Engineer: Which surface of Ribonuclease P protein component 1 does this 90-residue minibinder cover?
Target sequence: MKRLLRGELIGLEVRVSDSTHPGWIGIQGRVVDETRNMLFIEAEGKVKKIPKDTCQFEFRINSRWLKVDGKLLVGRPEDRIKKKIRSR
Starting binder: GNEDEEEDEEDEIRFKQIVLAIFIQFAADLENTDDEKEVKEYYKKEFLEEAEDANPKHKAIFLEIIKYIEADDEEKLFEFIEKIFFEEDQ

Co-folded model of the target and the binder:
């Protein structure tokens, strides 16, 4: 089954650069899944369940790190782009 | 409407989510392509479609994104995008 939608975070390298929970800061790994409110990051052979809205993330893109406030990741990918309206 | 101030904040959040979704997909496709020009053209079109129906503030932002894509100025593009995703003053 293909669950891949717009903003496919799965497979991207990610790190938690800030959080209300200090123990999550510095977690770096690969996104293996996501839900509406959680990002699942595989780091050091373990899968960590990280809330989106309490963290700042950095995604590895083209050899750069893109800072993203996790509040902007809340929601399913299709909801993030569902309001696309044709040209008129 | 005159009561659109509360919805203005929701619109702002949704706008940022749209930019993020398109940009993440753009980045993923760039990583997986041998033809960066084709990918850039595709995603310029996506941003332009959003710009056509956006309020003036959001339209200007979409057009700025397109400008950086056309100039192949990846550093300014990333800086501009980060500002959008991380711009809140809190």
């Amino acid at each position: 089954m293909k669950r891949l939608l717009r903003g496919e975070l799965i497979g991207l390298e990610v790190r938690v650069s800030d959080s209300t929970h200090p123990g999550w800061i510095g977690i770096q790994g690969r996104v293996v899944d996501e839900t509406r409110n959680m990002l699942f990051i595989e780091a050091e052979g373990k899968v960590k369940k990280i809330p989106k809205d309490t963290c700042q993330f950095e995604f590895r893109i083209n050899s750069r790190w893109l800072k993203v406030d996790g509040k902007l990741l809340v929601g399913r990918p299709e909801d993030r782009i569902k309001k696309k309206i044709r040209s008129r | 409407g005159n009561e659109d101030e509360e919805e203005d904040e929701e619109d702002e959040i949704r706008f940022k989510q749209i930019v993020l979704a398109i940009f993440i997909q753009f980045a993923a496709d760039l990583e997986n392509t041998d033809d960066e020009k084709e990918v850039k053209e595709y995603y310029k079109k996506e941003f332009l479609e959003e710009a056509e129906d956006a309020n003036p503030k959001h339209k200007a932002i979409f057009l700025e994104i397109i400008k950086y894509i056309e100039a192949d100025d990846e550093e300014k593009l990333f800086e501009f995008i980060e500002k959008i995703f991380f711009e809140e003053d809190q």

Analyst: It covers a hydrophobic patch formed by the target's strand residues L66 and V68 and helical L72 and L73, bordered by basic residues such as R6 and R80. The binder meets it mainly with helices 1 and 4. All structures and outcomes here are computed, with no affinity measured.

Engineer: Is the binder's F85H variant predicted to bind better?

Analyst: No, it is predicted comparable. F85, on helix 4, rests against the target's L66, V68 and L72. The smaller, more polar histidine keeps only L72, while binder Q17 gains a hydrogen bond to that residue's backbone. The starting design stays the best so far.

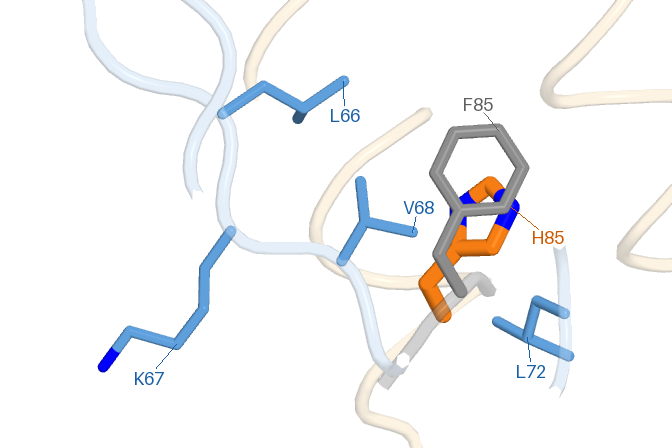
F85H beside target L66, K67, V68 and L72, with the old side chain gray, the new one orange and target residues blue. Dashes in these pictures mark polar contacts in a single prediction; only those that persist from model to model count as bonds in the text.

Engineer: Would F23M likely compromise the binder's hold?

Analyst: Yes, it likely would. F23, on helix 1, lies against target L66, and with methionine the binder has no reliably predicted placement. A flexible chain may cover that leucine less well than a rigid ring. F23 stays.

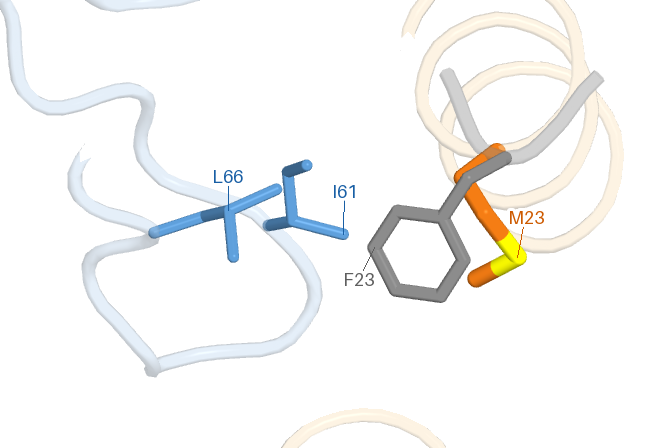
F23M with target I61 and L66.

Engineer: What verdict would you give E75Q?

Analyst: Neutral; predicted binding is flat. E75, on helix 4, only grazes target R64. Glutamine hydrogen-bonds to it but gives up a complementary charge, so the effects may cancel. The mutation is not kept.

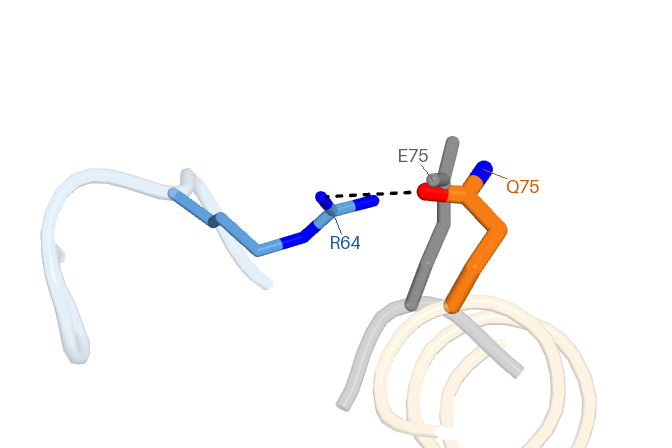
E75Q with target R64.

Engineer: How would A27F change engagement with the target?

Analyst: Modelled engagement is about unchanged. A27, on helix 1, touches target I61, and phenylalanine reaches N62 as well. Binder Q17 also gains a hydrogen bond to the target's L72 backbone, and binder E46 a salt bridge with target R6. The extra contacts bring no clear benefit, so alanine remains.

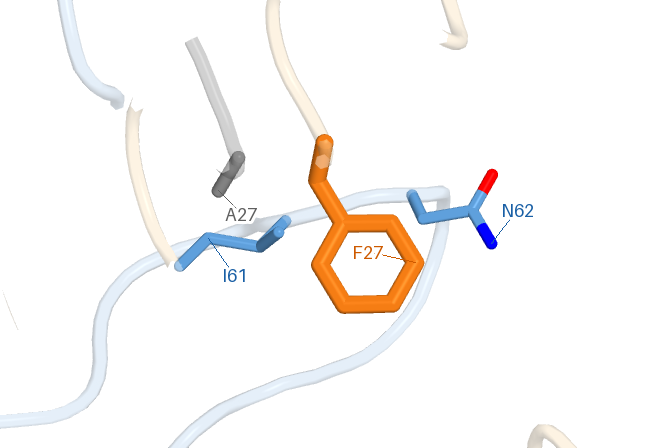
A27F with target I61 and N62.

Engineer: Is Y42H predicted to be the better binder?

Analyst: No, it comes out comparable. In this design neither tyrosine nor histidine at this helix 2 position touches the target consistently, which probably explains the indifference. We keep Y42.

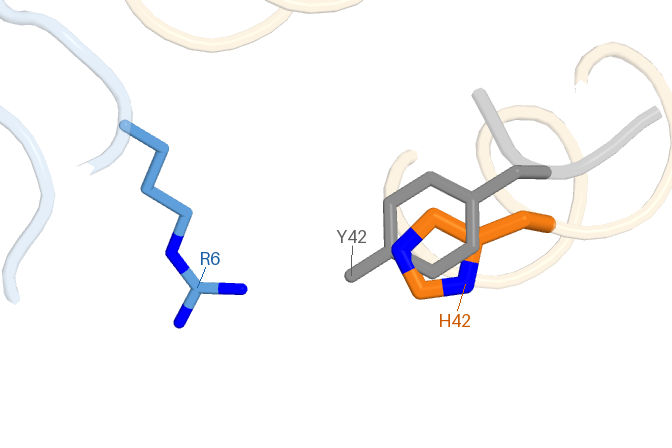
Y42H with target R6.

Engineer: Is F85V likely to compromise the hold?

Analyst: Unlikely; the hold is predicted to tighten greatly. Valine gives up the phenylalanine's contact with target L66, keeps V68 and L72, and forms a backbone-to-backbone hydrogen bond with target D69. A compact hydrophobic side chain may let the end of helix 4 settle closer, which histidine's ring apparently does not. Binder Q17 gains its bond to the L72 backbone too, but that also appears with F85H and A27F, without benefit. F85V becomes the best design so far.

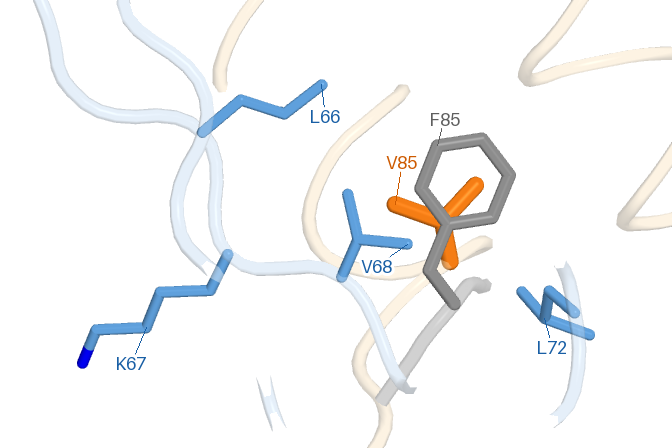
F85V with target L66, K67, V68 and L72.

Engineer: On that background, what is your verdict on A27M?

Analyst: Neutral, with predicted binding level. Alanine now just brushes target I61 and N62. Methionine leans on I61 and adds a hydrogen bond to N62 involving backbone. As with phenylalanine, more bulk seems to offer little here, and it is not carried forward.

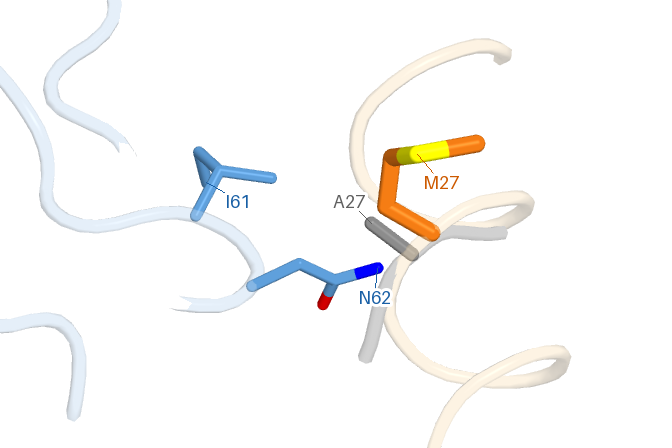
A27M with target I61 and N62.

Engineer: What would F86M do to engagement?

Analyst: It weakens predicted engagement. F86, in the loop after helix 4, sits against target Q56, K67 and V68, whereas methionine retains only K67. Binder E87 also comes up against target D69, bringing negative charges together. Either change might contribute, and F86 stays.

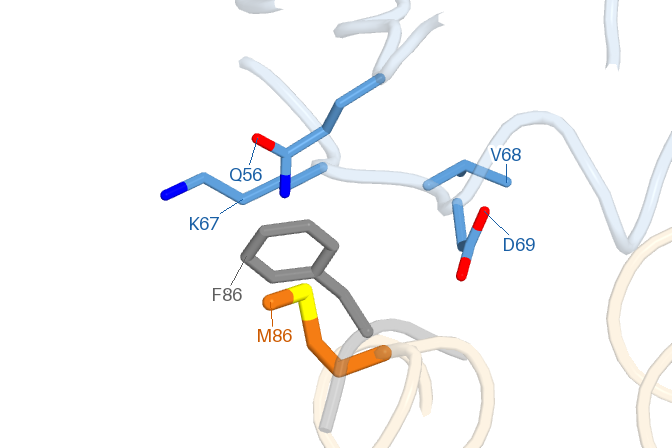
F86M with target Q56, K67, V68 and D69.

Engineer: Does the F78E variant bind better in the predictions?

Analyst: No, it is predicted far worse. F78, on helix 4, nestles against target I61, R64, W65 and L66. With glutamate, no dependable bound arrangement emerges. Despite the nearby arginine, a charge probably cannot replace a ring on this largely nonpolar surface. F78 is retained.

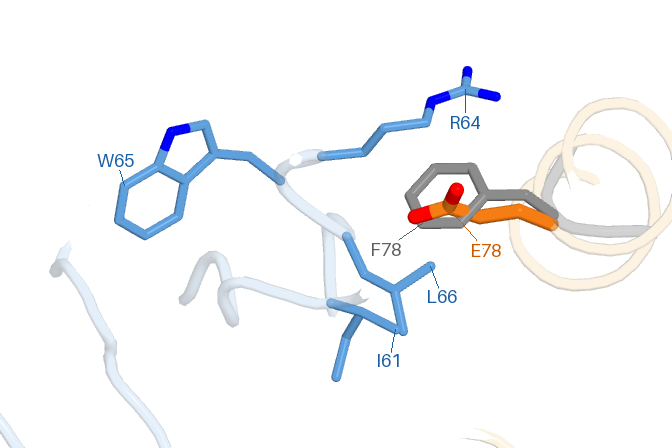
F78E laid onto the earlier design's pose, with target I61, R64, W65 and L66.

Engineer: Would D53E loosen the binder's grip?

Analyst: Unlikely; the modelled grip stays about the same. This helix 2 position has no lasting target contact with either acid, so lengthening the side chain presumably alters little. The best design so far remains F85V.

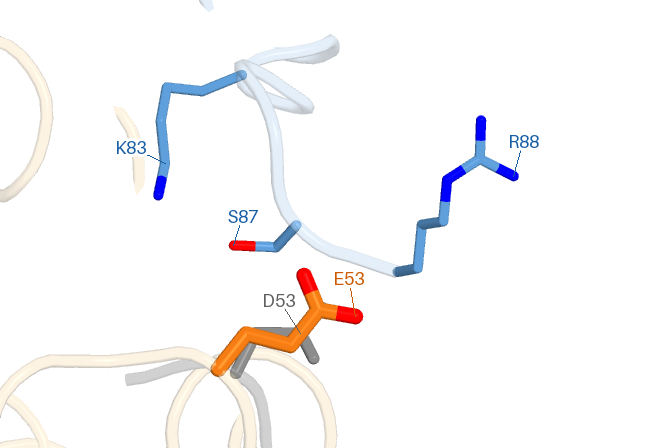
D53E with target K83, S87 and R88.

Engineer: How would you judge Q25D for binding?

Analyst: Favourable; predicted binding goes up. Q25, on helix 1, touches target L5 in the best design so far. Aspartate instead lies against R6 and hydrogen-bonds to the backbone of G7. Binder I24 also meets target G7, and binder E46 forms a salt bridge with target K83. A short acidic side chain plausibly suits this arginine-bearing loop, accepting a backbone hydrogen bond near positive charge. Q25D/F85V is now the best design so far.

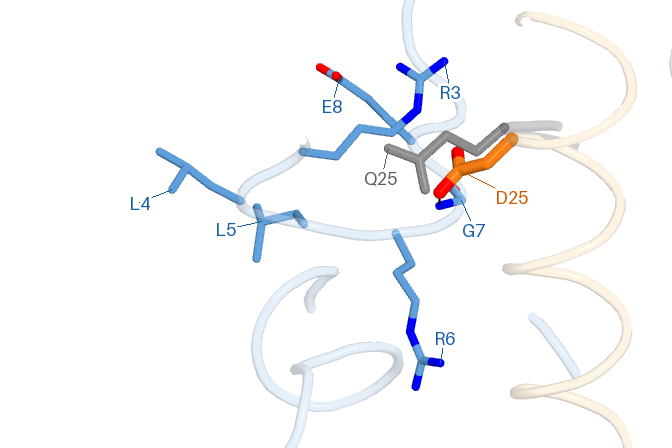
Q25D with target residues R3 through E8.

Engineer: How would Q17L affect engagement?

Analyst: Engagement is predicted to weaken. Q17, on helix 1, contacts target L72 and R80 and hydrogen-bonds to the backbones of L72 and V74. Leucine keeps the packing and reaches target I81, but its side chain cannot hydrogen-bond, and binder A21 loses its own contact with I81. Hydrophobic contact seems a poor substitute for the amide here, so Q17 stays.

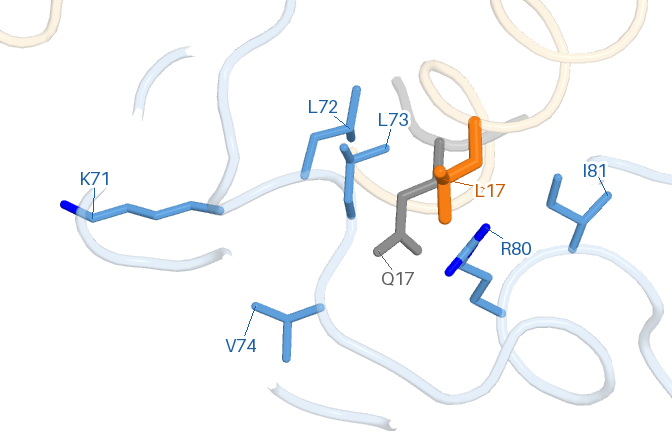
Q17L with target K71, L72, L73, V74, R80 and I81.

Engineer: With Q25D in place, is F86M predicted to be the better binder?

Analyst: No, it is predicted worse again. This time methionine preserves the contacts with target Q56, K67 and V68, while binder Q17 loses its hydrogen bond to the target's V74 backbone. Lost packing at position 86 therefore cannot explain both results. The mutation is set aside.

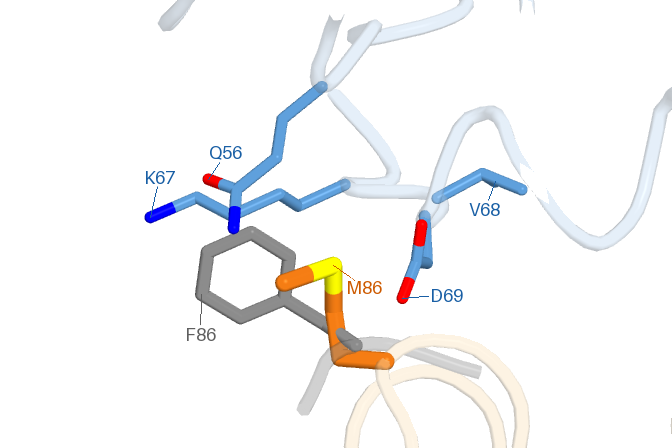
F86M with target Q56, K67, V68 and D69.

Engineer: Would the binder's K59R put the hold at risk?

Analyst: Unlikely; the predicted hold is much the same. On helix 3, neither side chain makes regular contact with the target, and the positive charge is conserved. Lysine stays.

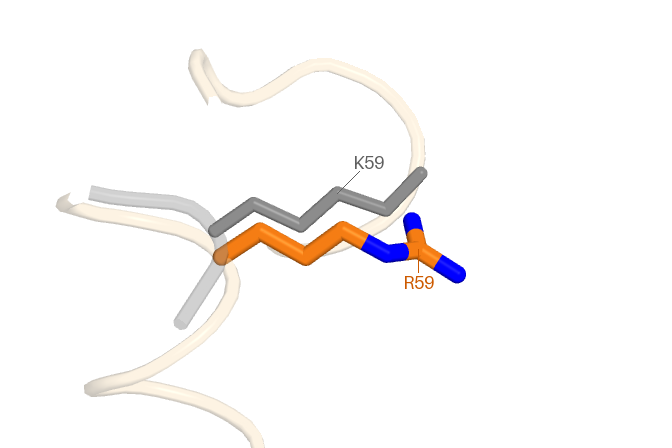
K59R, with no target residue close enough to draw.

Engineer: What verdict does F86S get?

Analyst: Neutral; computed binding is flat. Serine keeps the contact with target K67 but loses Q56 and V68. Elsewhere, binder R14 hydrogen-bonds to the backbone of target D79, and binder E74 gains a hydrogen bond with target R64 involving backbone. These may compensate, though the contacts do not settle why serine is tolerated and methionine is not. Phenylalanine remains.

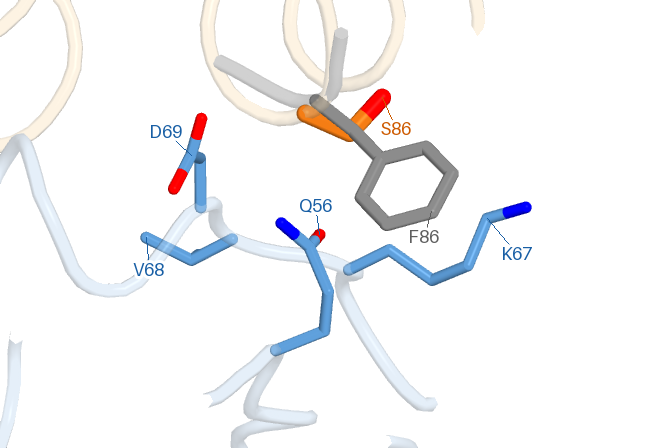
F86S with target Q56, K67, V68 and D69.

Engineer: How would L20K change the binder's engagement?

Analyst: It weakens predicted engagement sharply. L20, on helix 1, rests on target V68 in the hydrophobic patch, and the lysine variant yields no trustworthy docked position. Burying a charge there is probably costly, especially on an already basic target. L20 is kept.

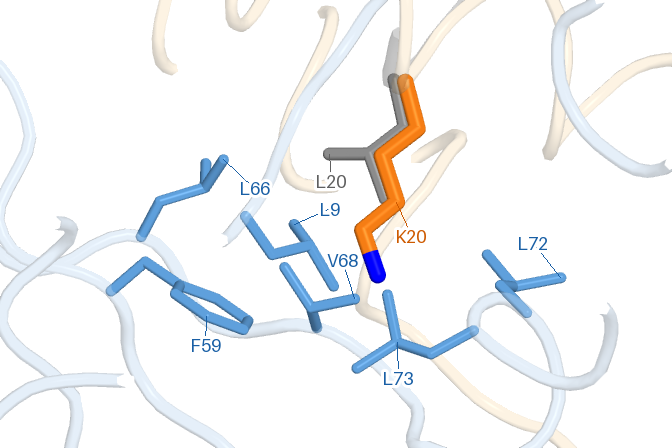
L20K laid onto the earlier design's pose, with target L9, F59, L66, V68, L72 and L73.

Engineer: Which design is best overall?

Analyst: Q25D/F85V, which is predicted to bind far better than the starting design and has a confidently modelled interface.
Final sequence: GNEDEEEDEEDEIRFKQIVLAIFIDFAADLENTDDEKEVKEYYKKEFLEEAEDANPKHKAIFLEIIKYIEADDEEKLFEFIEKIVFEEDQ

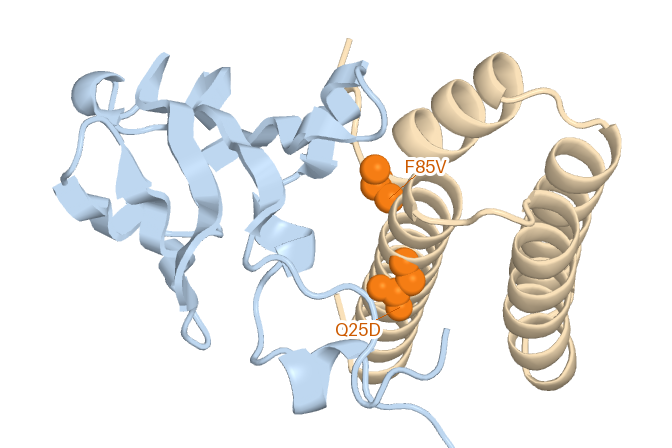
The final complex, target pale blue and binder pale orange, with the side chains at positions 25 and 85 as orange spheres.

Engineer: What does this target want from a binder?

Analyst: The predictions favor hydrophobic cover for the target's L66, V68 and L72: aromatic rings at binder positions 23 and 78, leucine at 20, and a compact valine at 85, where the backbone can pair with target D69. They also favor polar side chains that reach exposed target backbone, with Q17 bonding to L72 and V74, and D25 to G7. Acidic residues complement the basic rim in the final model, where binder D29, E46 and E50 pair with target R3, K83 and R6, respectively, although those positions are untested.

Extra bulk at binder position 27 and the substitutions at 42, 53, 59 and 75 make little predicted difference, and 86 accepts phenylalanine or serine. The predictions argue against methionine at 23 or 86, leucine in place of the amide at 17, and above all lysine at 20 or glutamate at 78, which bring charge onto the hydrophobic patch.